Researcher: An arginine on a strand of this bacterial ester cyclase, our target, sits beside an acidic loop at the site the nanobody covers.

The target sequence is: MTDARTVIDAHIDAFNTREPANEPWSSDAELIAPGGSFAGRDQVLGFLSVFQGAFPDGRLSVHSYVIDAEHASVEGVFAGVHDGVLQSPQGAVDPTGRSVTFRWSATYGVRGSELVSEHLYFDQLDFLGQLGLLPG

The starting nanobody is: ELQLVESGGGLVQAGGSLTVSCAASGDTSNVRWMGWSRQAPGKERELVAEIFPRKEPEYADTVKGRFTISRDNAKNTLYLQMNSLKPEDTAMYYCAAFTRNKNGKHYEHWGQGTQVTVSG

Backbone model:
């Protein structure tokens, strides 16, 4: 029986190694983030690719887990340098060269060996501020 | 090929200190970050500390204030200074590194580990 920790670690490893085929997202997965929601595996991978593209060396790390049978809550850090284009619904942002480190938290739903949901939280104001992108 | 070799593990009494090292050899020019993880018997591997270019190191809450990660670029060696050791710190300690080649492909590299045993 695959536990939730194993599935989440598979996602983190696949994200960090840029191996989307290894991502455990189900075809019906759902991701809710501060700036929107994403339905289905392809949209979820698309959301993740925004960070991977903007931060070519960007890395997720998990610092704590709270695990239940089919749910997990995690706290972690994303760190990277803004050396790629940041694609957003409001437009593309050219590389700023700035570094970010921001804390994130997520609650994952797990079904068997797949992720079926992620509810993601992070401080967008802090993120944009670190990039020098806050509105004047 | 990047190779990572840990050393410096051993038996230490509770309250004591120990430094473990990770020597990196081979193609070190593509290393983007390094870190330490540990795995205690019967438990999952957990992140201990990580060091990023141009940013302060990050630590797991369970070791913050007691452990210090550092890197000597001249020697291509990563260190973990562990103070105020507790029996709960007993684990195999693994060095890790991420590299990115010119085509953008990311690789994760791990050493074989060094055992730290805290008695008392």
């Amino acid at each position: 029986m695959t536990d939730a920790r194993t599935v989440i670690d598979a996602h983190i490893d696949a994200f960090n190694t840029r191996e989307p085929a290894n991502e455990p997202w189900s075809s019906d997965a759902e991701l809710i983030a501060p700036g929107g929601s994403f339905a289905g595996r392809d949209q979820v991978l698309g959301f993740l690719s925004v960070f991977q593209g903007a931060f070519p060396d960007g890395r997720l790390s998990v610092h704590s887990y709270v695990i239940d049978a089919e749910h997990a809550s995690v706290e972690g850090v994303f760190a990277g340098v803004h050396d790629g284009v940041l694609q957003s619904p409001q437009g593309a942002v050219d590389p700023t060269g700035r570094s970010v480190t921001f804390r994130w938290s997520a609650t994952y739903g797990v079904r068997g060996s797949e992720l079926v949901s992620e509810h993601l939280y992070f401080d967008q104001l802090d993120f944009l501020g670190q990039l020098g992108l806050l509105p004047g | 090929e990047l190779q990572l070799v840990e050393s410096g593990g051993g038996l230490v009494q509770a309250g004591g200190s120990l430094t473990v090292s990770c020597a990196a050899s081979g193609d070190t020019s593509n290393v983007r970050w390094m870190g330490w993880s540990r795995q205690a018997p019967g438990k999952e591997r957990e992140l201990v500390a990580e060091i990023f270019p141009r940013k302060e190191p990050e630590y797991a809450d369970t070791v913050k204030g007691r452990f210090t990660i550092s890197r000597d670029n001249a020697k291509n060696t990563l260190y973990l200074q562990m103070n105020s050791l507790k029996p709960e710190d007993t684990a195999m300690y693994y060095c890790a590194a991420f590299t990115r080649n010119k085509n953008g492909k990311h690789y994760e590299h791990w050493g074989q580990g060094t055992q730290v045993t805290v008695s008392g």

Modeller: Every verdict on binding comes from prediction, as does every structure, and none from measurement.

Researcher: The first candidate changes binder tyrosine 59 and phenylalanine 98 to asparagine. Tyr59 in CDR2 grazes target His63, while Phe98 in CDR3 rests against target Asn16 and that arginine, Arg59. Does this make a better or a worse binder?

Modeller: A worse one, by prediction, with no reliable placement on the target. Small amides probably cannot replace the aromatic surface, though either substitution could be responsible. The start remains the reference, our best design so far.

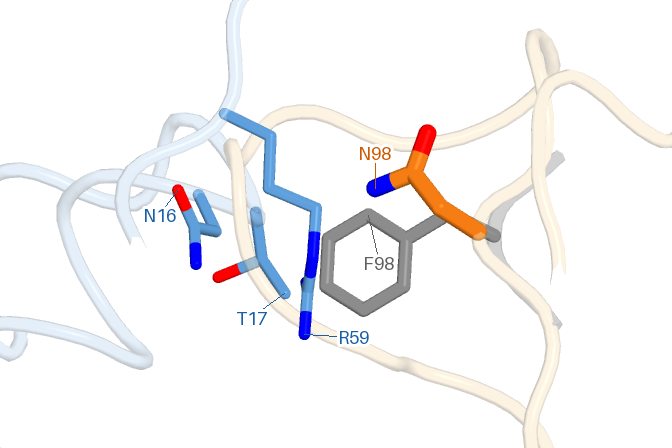
Phenylalanine 98 to asparagine is overlaid on the earlier pose, with the old side chain gray, the new one orange, and target Asn16, Thr17 and Arg59 blue. Each close-up shows one of several predicted models, with close polar atoms joined by dashes; the description keeps to bonds found in a majority of the models.

Researcher: Binder Glu58 touches target Val77 and Thr101, and binder Glu108 lies near the like-charged target Asp13. Is glutamate 58 to tyrosine with glutamate 108 to aspartate better, worse or the same?

Modeller: Predicted worse, with the arrangement uncertain. Tyrosine may be too bulky for that strand surface, and aspartate keeps the negative charge, but their effects cannot be separated.

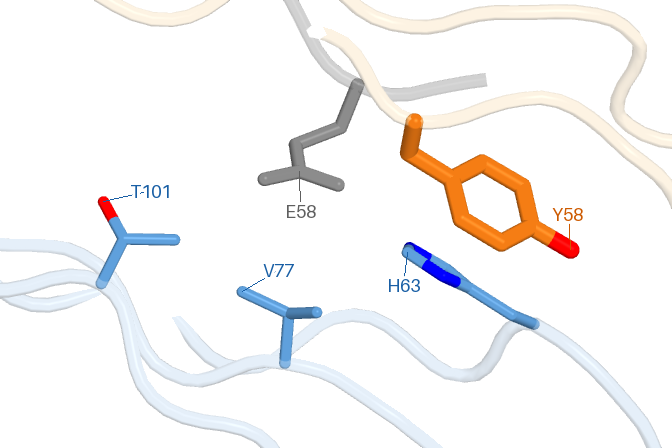
Glutamate 58 to tyrosine is shown with target His63, Val77 and Thr101.

Researcher: Should I expect phenylalanine 98 to tryptophan, beside target Asn16 and Arg59, to boost binding?

Modeller: Yes, a boost is predicted, and this becomes the reference. Trp98 keeps both contacts and reaches target Asp57, plausibly because its larger ring spans more surface. Elsewhere, binder Leu47 meets target His63, binder Lys55 hydrogen-bonds to target Gln130, and binder Glu108 forms a salt bridge with target Arg59.

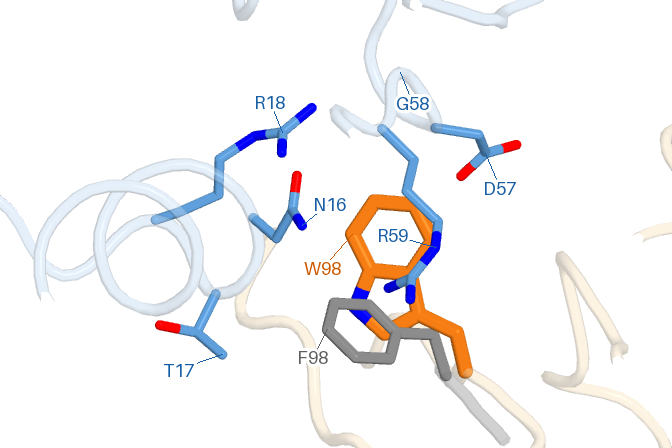
Phenylalanine 98 to tryptophan is shown with target Asn16, Asp57 and Arg59.

Researcher: Binder Lys55 also lies along target Ser99, Val100 and Thr101. Binder His106 touches target Thr17 and Arg18 and hydrogen-bonds to the target Pro56 backbone. How do lysine 55 to glycine and histidine 106 to phenylalanine affect the bound state?

Modeller: Its computed stability is about the same, so neither is kept. Gly55 has no lasting contact, and the new Leu47 and Glu108 interactions disappear, while Phe106 meets target Thr17, Arg18, Pro56 and Asp57. Gains and losses may cancel.

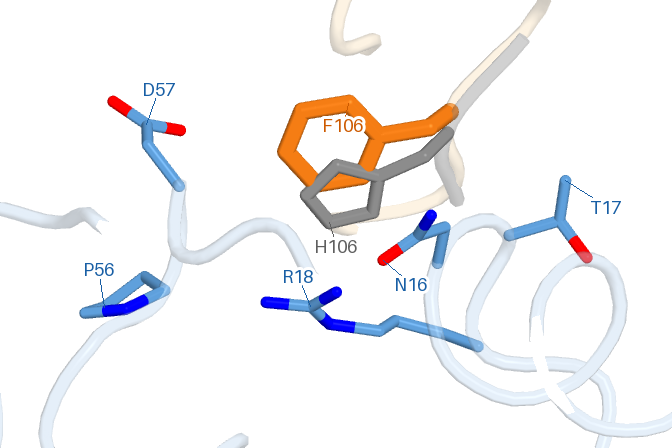
Histidine 106 to phenylalanine is shown with target Thr17, Arg18, Pro56 and Asp57.

Researcher: Would histidine 106 to phenylalanine alone, replacing the ring that bonds to target Pro56, compromise the hold?

Modeller: Yes, the predicted hold weakens, and no dependable pose emerges. Losing the hydrogen bond may matter here, but the previous candidate tolerates that, so the cost seems to depend on other residues.

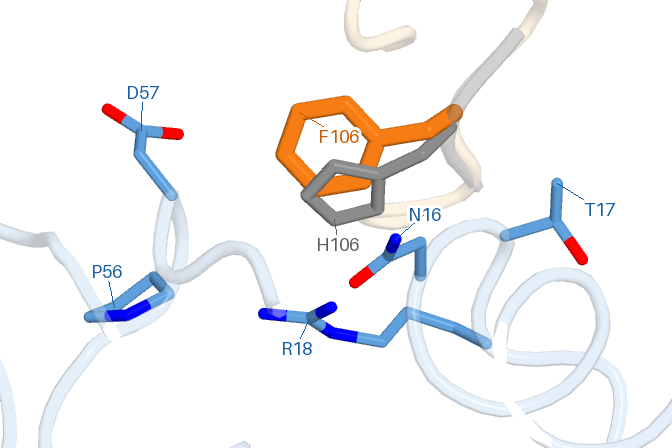
Histidine 106 to phenylalanine alone is shown with target Asn16, Thr17, Arg18 and Pro56.

Researcher: Take lysine 55 to leucine and histidine 106 to aspartate, whose old side chains hydrogen-bond to target Gln130 and Pro56 respectively. A better or a worse binder?

Modeller: A far worse one in the prediction, with its position unresolved. Leucine cannot make lysine's hydrogen bond, and aspartate would bring negative charge near target Asp57. Either could contribute.

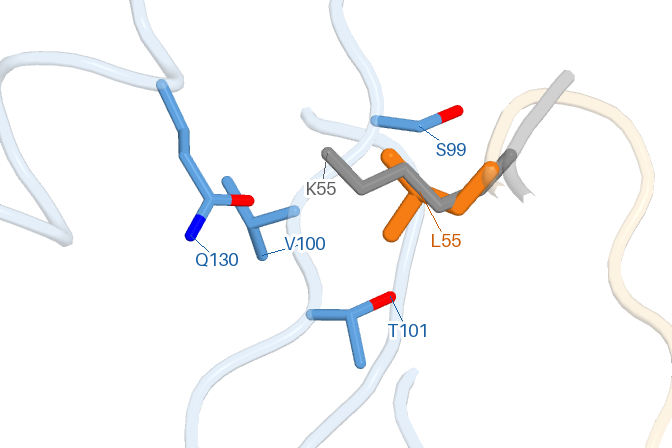
Lysine 55 to leucine is overlaid on the earlier pose beside target Ser99, Val100, Thr101 and Gln130.

Researcher: The backbone of binder Pro53 hydrogen-bonds to target Ser99, and binder Glu108 pairs with target Arg59 near Asp13. How does proline 53 to phenylalanine with glutamate 108 to tyrosine compare with the reference?

Modeller: About the same as computed, so the reference stands. Phe53 keeps the backbone bond, and Tyr108 hydrogen-bonds to target Asn16 and leans on Arg59. Among other shifts, binder Arg32 gains a salt bridge to target Asp83, while binder Arg100 loses its bridge to target Asp57. It looks like an even trade.

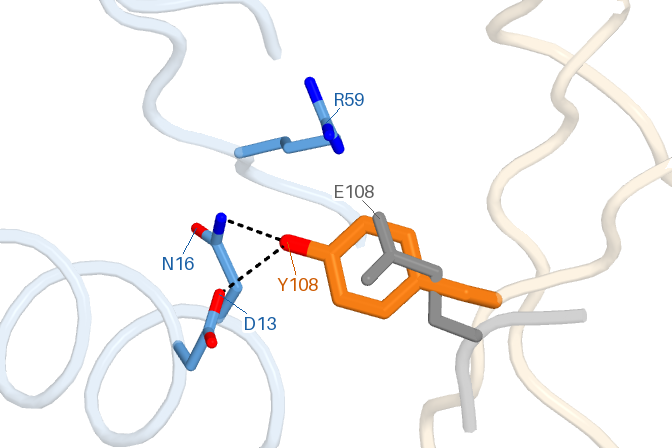
Glutamate 108 to tyrosine is shown with target Asp13, Asn16 and Arg59.

Researcher: Should I expect a boost from glutamate 50 to aspartate with proline 53 to valine? These CDR2 positions hydrogen-bond to target Ser61 and Ser99 respectively.

Modeller: No, expect a steep decline, with no trustworthy pose. Aspartate may be too short to reach target Ser61, although valine could also disturb the loop.

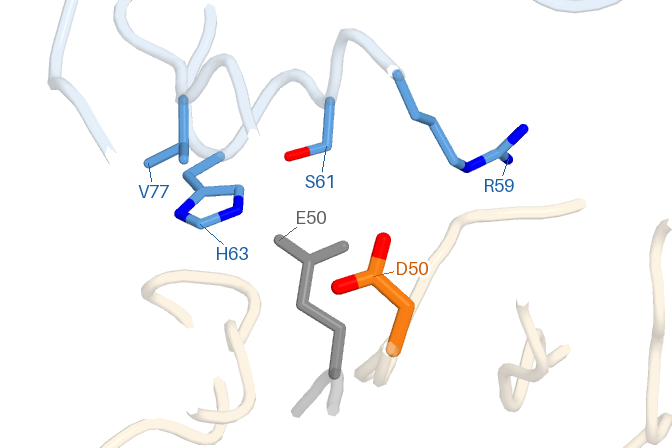
Glutamate 50 to aspartate is shown with target Arg59, Ser61 and His63.

Researcher: Binder Pro57 in CDR2 makes no lasting target contact. What does proline 57 to isoleucine do to the bound state?

Modeller: Its modelled stability is essentially unaltered, and the substitution is dropped. Ile57 also stays clear of the target, which may explain that. Binder Phe52 gains target Arg59, while binder Lys55 loses target Ser99 and Gln130.

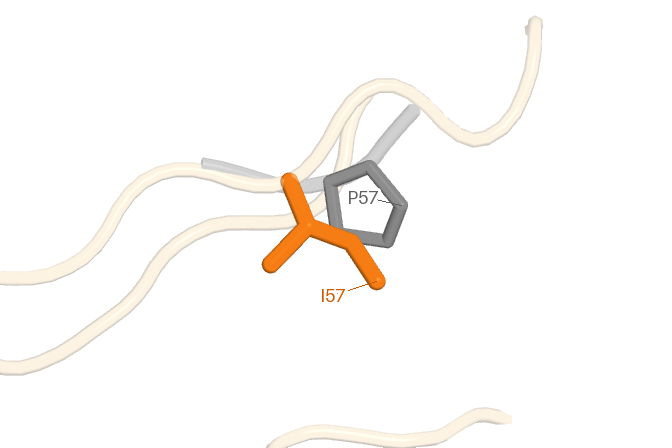
Proline 57 to isoleucine is shown with no target residue close enough to draw.

Researcher: Binder Arg54 hydrogen-bonds to the target Gly97 backbone, and binder Trp98 covers target Asn16, Asp57 and Arg59. Would arginine 54 to threonine with tryptophan 98 to arginine compromise the hold?

Modeller: Yes, severely, and the prediction finds no settled complex. Arginine at 98 would replace a broad ring with positive charge beside target Arg59. That is a plausible cause, though losing the Arg54 bond may contribute.

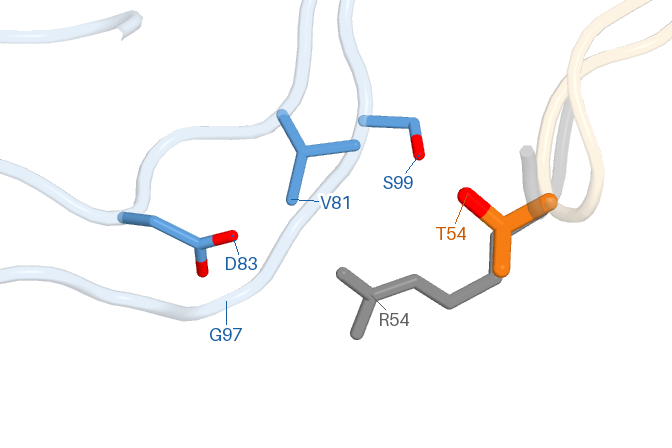
Arginine 54 to threonine is overlaid on the earlier pose beside target Val81, Asp83, Gly97 and Ser99.

Researcher: Binder Arg100 in CDR3 touches target Pro56 and forms a salt bridge with Asp57. Does arginine 100 to tryptophan make a better or a worse binder?

Modeller: A far worse one, as predicted, without a credible pose. This lone substitution suggests that aromatic bulk cannot replace the charge pairing with the target's acidic loop.

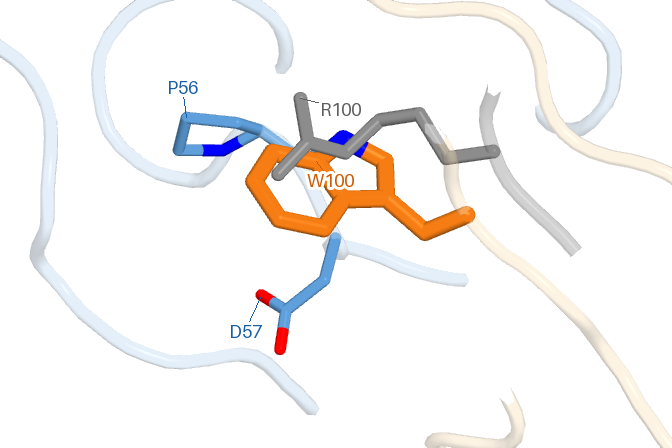
Arginine 100 to tryptophan is shown with target Pro56 and Asp57.

Researcher: Binder Arg32 in CDR1 also bridges to target Asp57. Is arginine 32 to histidine better, worse or the same?

Modeller: Computed to be worse, with its placement in doubt. Histidine is shorter and mostly uncharged, so it probably cannot sustain the bridge.

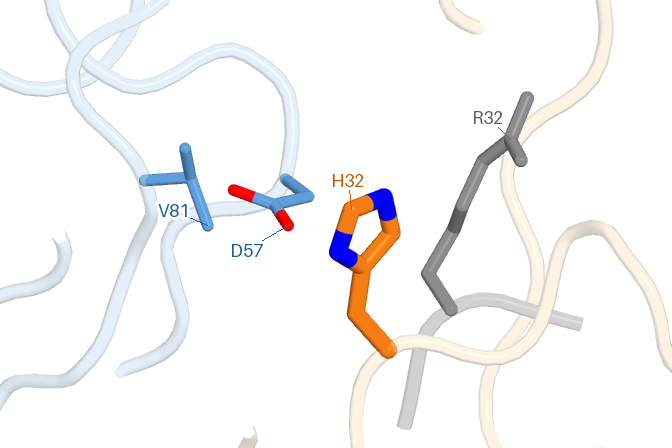
Arginine 32 to histidine is shown with target Asp57 and Val81.

Researcher: In CDR2, Glu56 has no regular partner and Glu58 touches target Thr101. Should glutamate 56 to isoleucine with glutamate 58 to isoleucine boost binding?

Modeller: Yes, a boost is expected, and both join Trp98 in the reference. Ile58 touches target Val77 and Thr101, while Ile56 has no stable contact. Binder Phe52 shifts from target Ala79 to Asp57, and binder Lys55 loses its bond to target Gln130. A branched hydrocarbon probably suits this strand patch better than a carboxylate, but neither substitution is isolated.

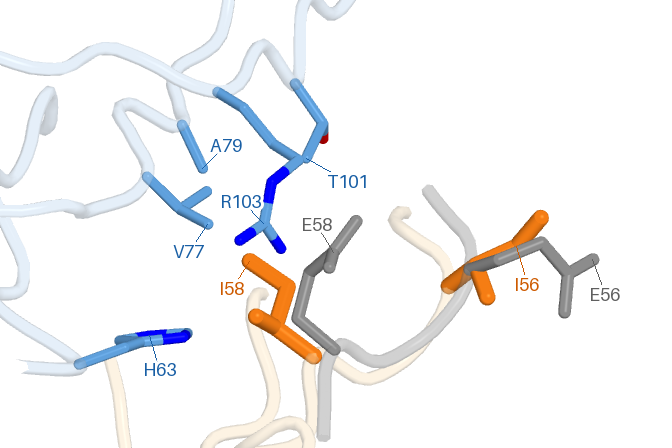
Glutamates 56 and 58 to isoleucine are shown with target Val77, Ala79 and Thr101.

Researcher: Binder Arg100 still pairs with target Asp57, and binder Gly104 just brushes target Arg18. How do arginine 100 to asparagine and glycine 104 to glutamine affect the bound state?

Modeller: It is predicted to be greatly destabilised, leaving no clear pose. This again fits a need for positive charge at 100, though replacing a flexible glycine could also strain CDR3.

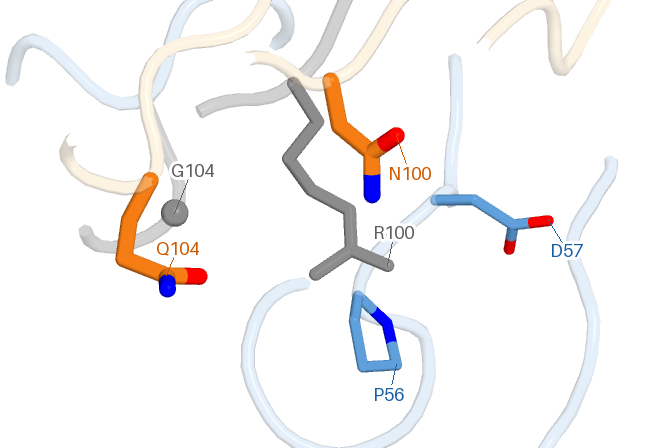
Arginine 100 to asparagine and glycine 104 to glutamine are shown with target Pro56 and Asp57.

Researcher: Binder Trp33 in CDR1 lies against target Arg59 and hydrogen-bonds to the target Asp57 backbone. Would tryptophan 33 to tyrosine compromise the hold?

Modeller: Yes, the modelled hold loosens. Tyr33 keeps the Arg59 contact but lacks the hydrogen bond, suggesting that tryptophan's ring nitrogen is particularly well placed. Binder Phe52 also loses target Asp57, and binder Asp61 loses a salt bridge to target Arg103.

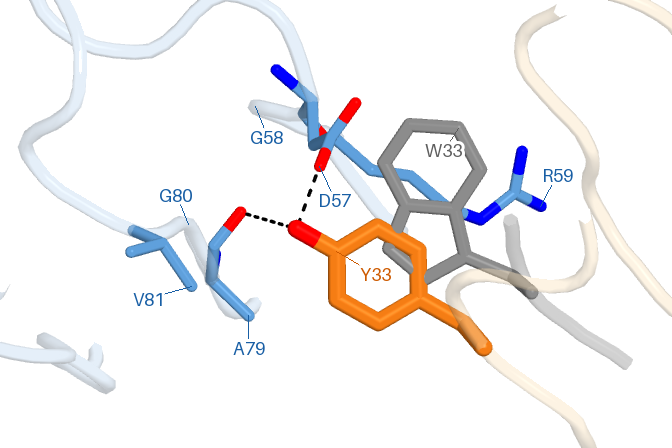
Tryptophan 33 to tyrosine is shown with target Asp57, Arg59 and Ala79.

Researcher: Binder Glu50 bridges to target Arg59 and hydrogen-bonds to Ser61, while binder Lys55 touches target Ser99. Do glutamate 50 to lysine and lysine 55 to methionine give a better or a worse binder?

Modeller: A far worse one is predicted, with no convincing arrangement. Reversing the charge beside target Arg59 is the likeliest cause, although methionine's share is unknown.

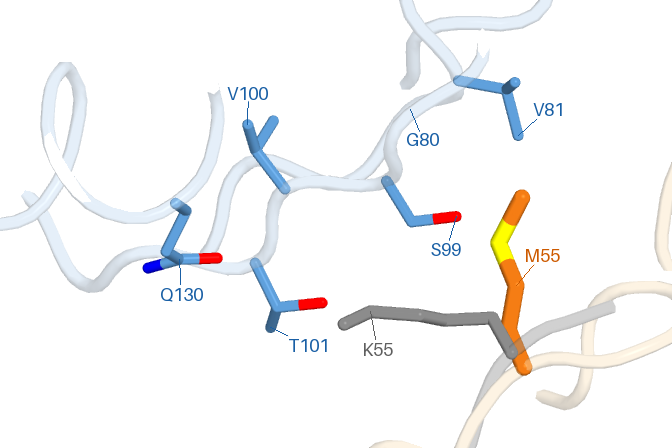
Lysine 55 to methionine is overlaid on the earlier pose beside target Ser99, Val100 and Thr101.

Researcher: Binder Phe52 touches target Asp57 and Val81, while binder Arg54 now lacks a steady partner. Is phenylalanine 52 to alanine with arginine 54 to leucine better, worse or the same?

Modeller: Worse, as computed. Leu54 reaches target Val81, but Ala52 loses contact and binder Lys55 leaves target Ser99. Leucine apparently cannot make up for the missing ring.

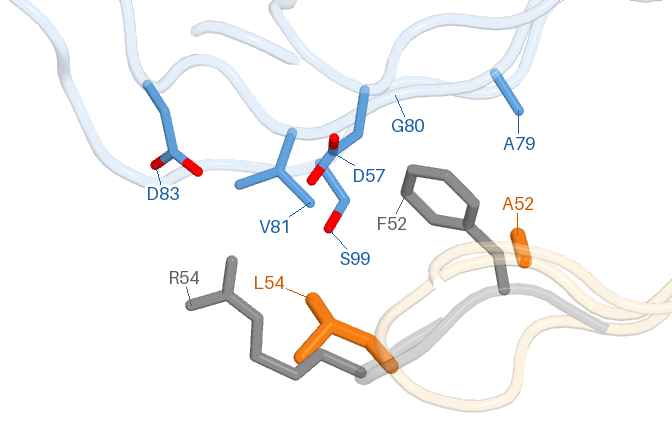
Phenylalanine 52 to alanine and arginine 54 to leucine are shown with target Asp57, Val81 and Ser99.

Researcher: Binder Pro53 now makes no lasting contact, while binder His106 still meets target Thr17, Arg18 and the Pro56 backbone. Should I expect a boost from proline 53 to arginine with histidine 106 to phenylalanine?

Modeller: Yes, a large one is predicted, and both are kept. Phe106 nestles against target Asn16, Thr17, Arg18 and Asp57, and its backbone hydrogen-bonds to that of Thr17. Arg53 finds no stable partner. Binder Ile58 gains target Ala79, while binder Glu50 and Lys55 lose target Ser61 and Ser99 respectively. Since Phe106 alone fares worse in an earlier reference, its fit may depend on Arg53, the isoleucines or both. The contacts do not explain how.

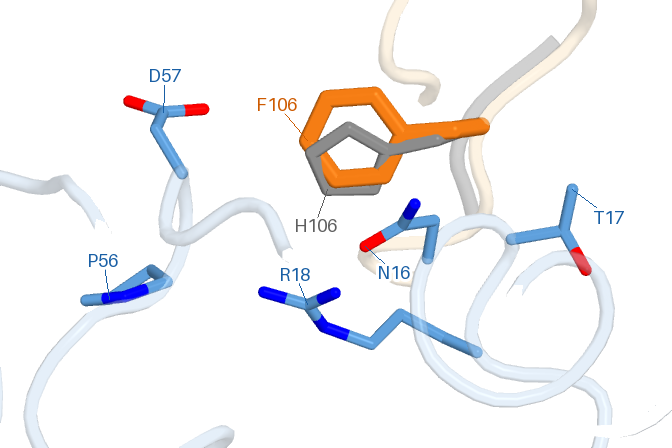
Histidine 106 to phenylalanine is shown with target Asn16, Thr17, Arg18 and Asp57.

Researcher: Which design is best overall?

Modeller: That candidate, predicted to bind far better than the start, with a confidently modelled interface. It carries Arg53, Ile56, Ile58, Trp98 and Phe106.

Its sequence is: ELQLVESGGGLVQAGGSLTVSCAASGDTSNVRWMGWSRQAPGKERELVAEIFRRKIPIYADTVKGRFTISRDNAKNTLYLQMNSLKPEDTAMYYCAAWTRNKNGKFYEHWGQGTQVTVSG

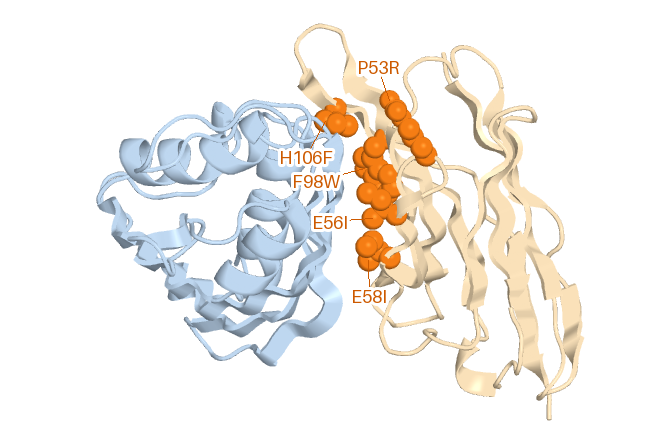
The final complex shows the target in pale blue and the binder in pale orange, with side chains that differ from the start as orange spheres.

Researcher: What does this target want from a binder?

Modeller: The predictions favor opposite charges and broad rings around target Asp57 and Arg59. Binder Arg32 and Arg100 pair with the aspartate, and binder Glu50 with the arginine. Binder Trp33 and Trp98 lie against that arginine, Trp33 also bonds to the aspartate's backbone, and Phe52 covers target Asp57 and Val81.

Further out, they favor the isoleucine pair at binder 56 and 58, which in the final design meets target Gly80, Ser99, Val77 and Ala79. Phenylalanine at binder 106 is favored only alongside the other retained substitutions.

They argue against replacing either of those binder arginines or shrinking Trp33. Less directly, from paired substitutions, they disfavor shortening or reversing the charge of Glu50, removing the rings at 52 or 98, and placing an acid at 106.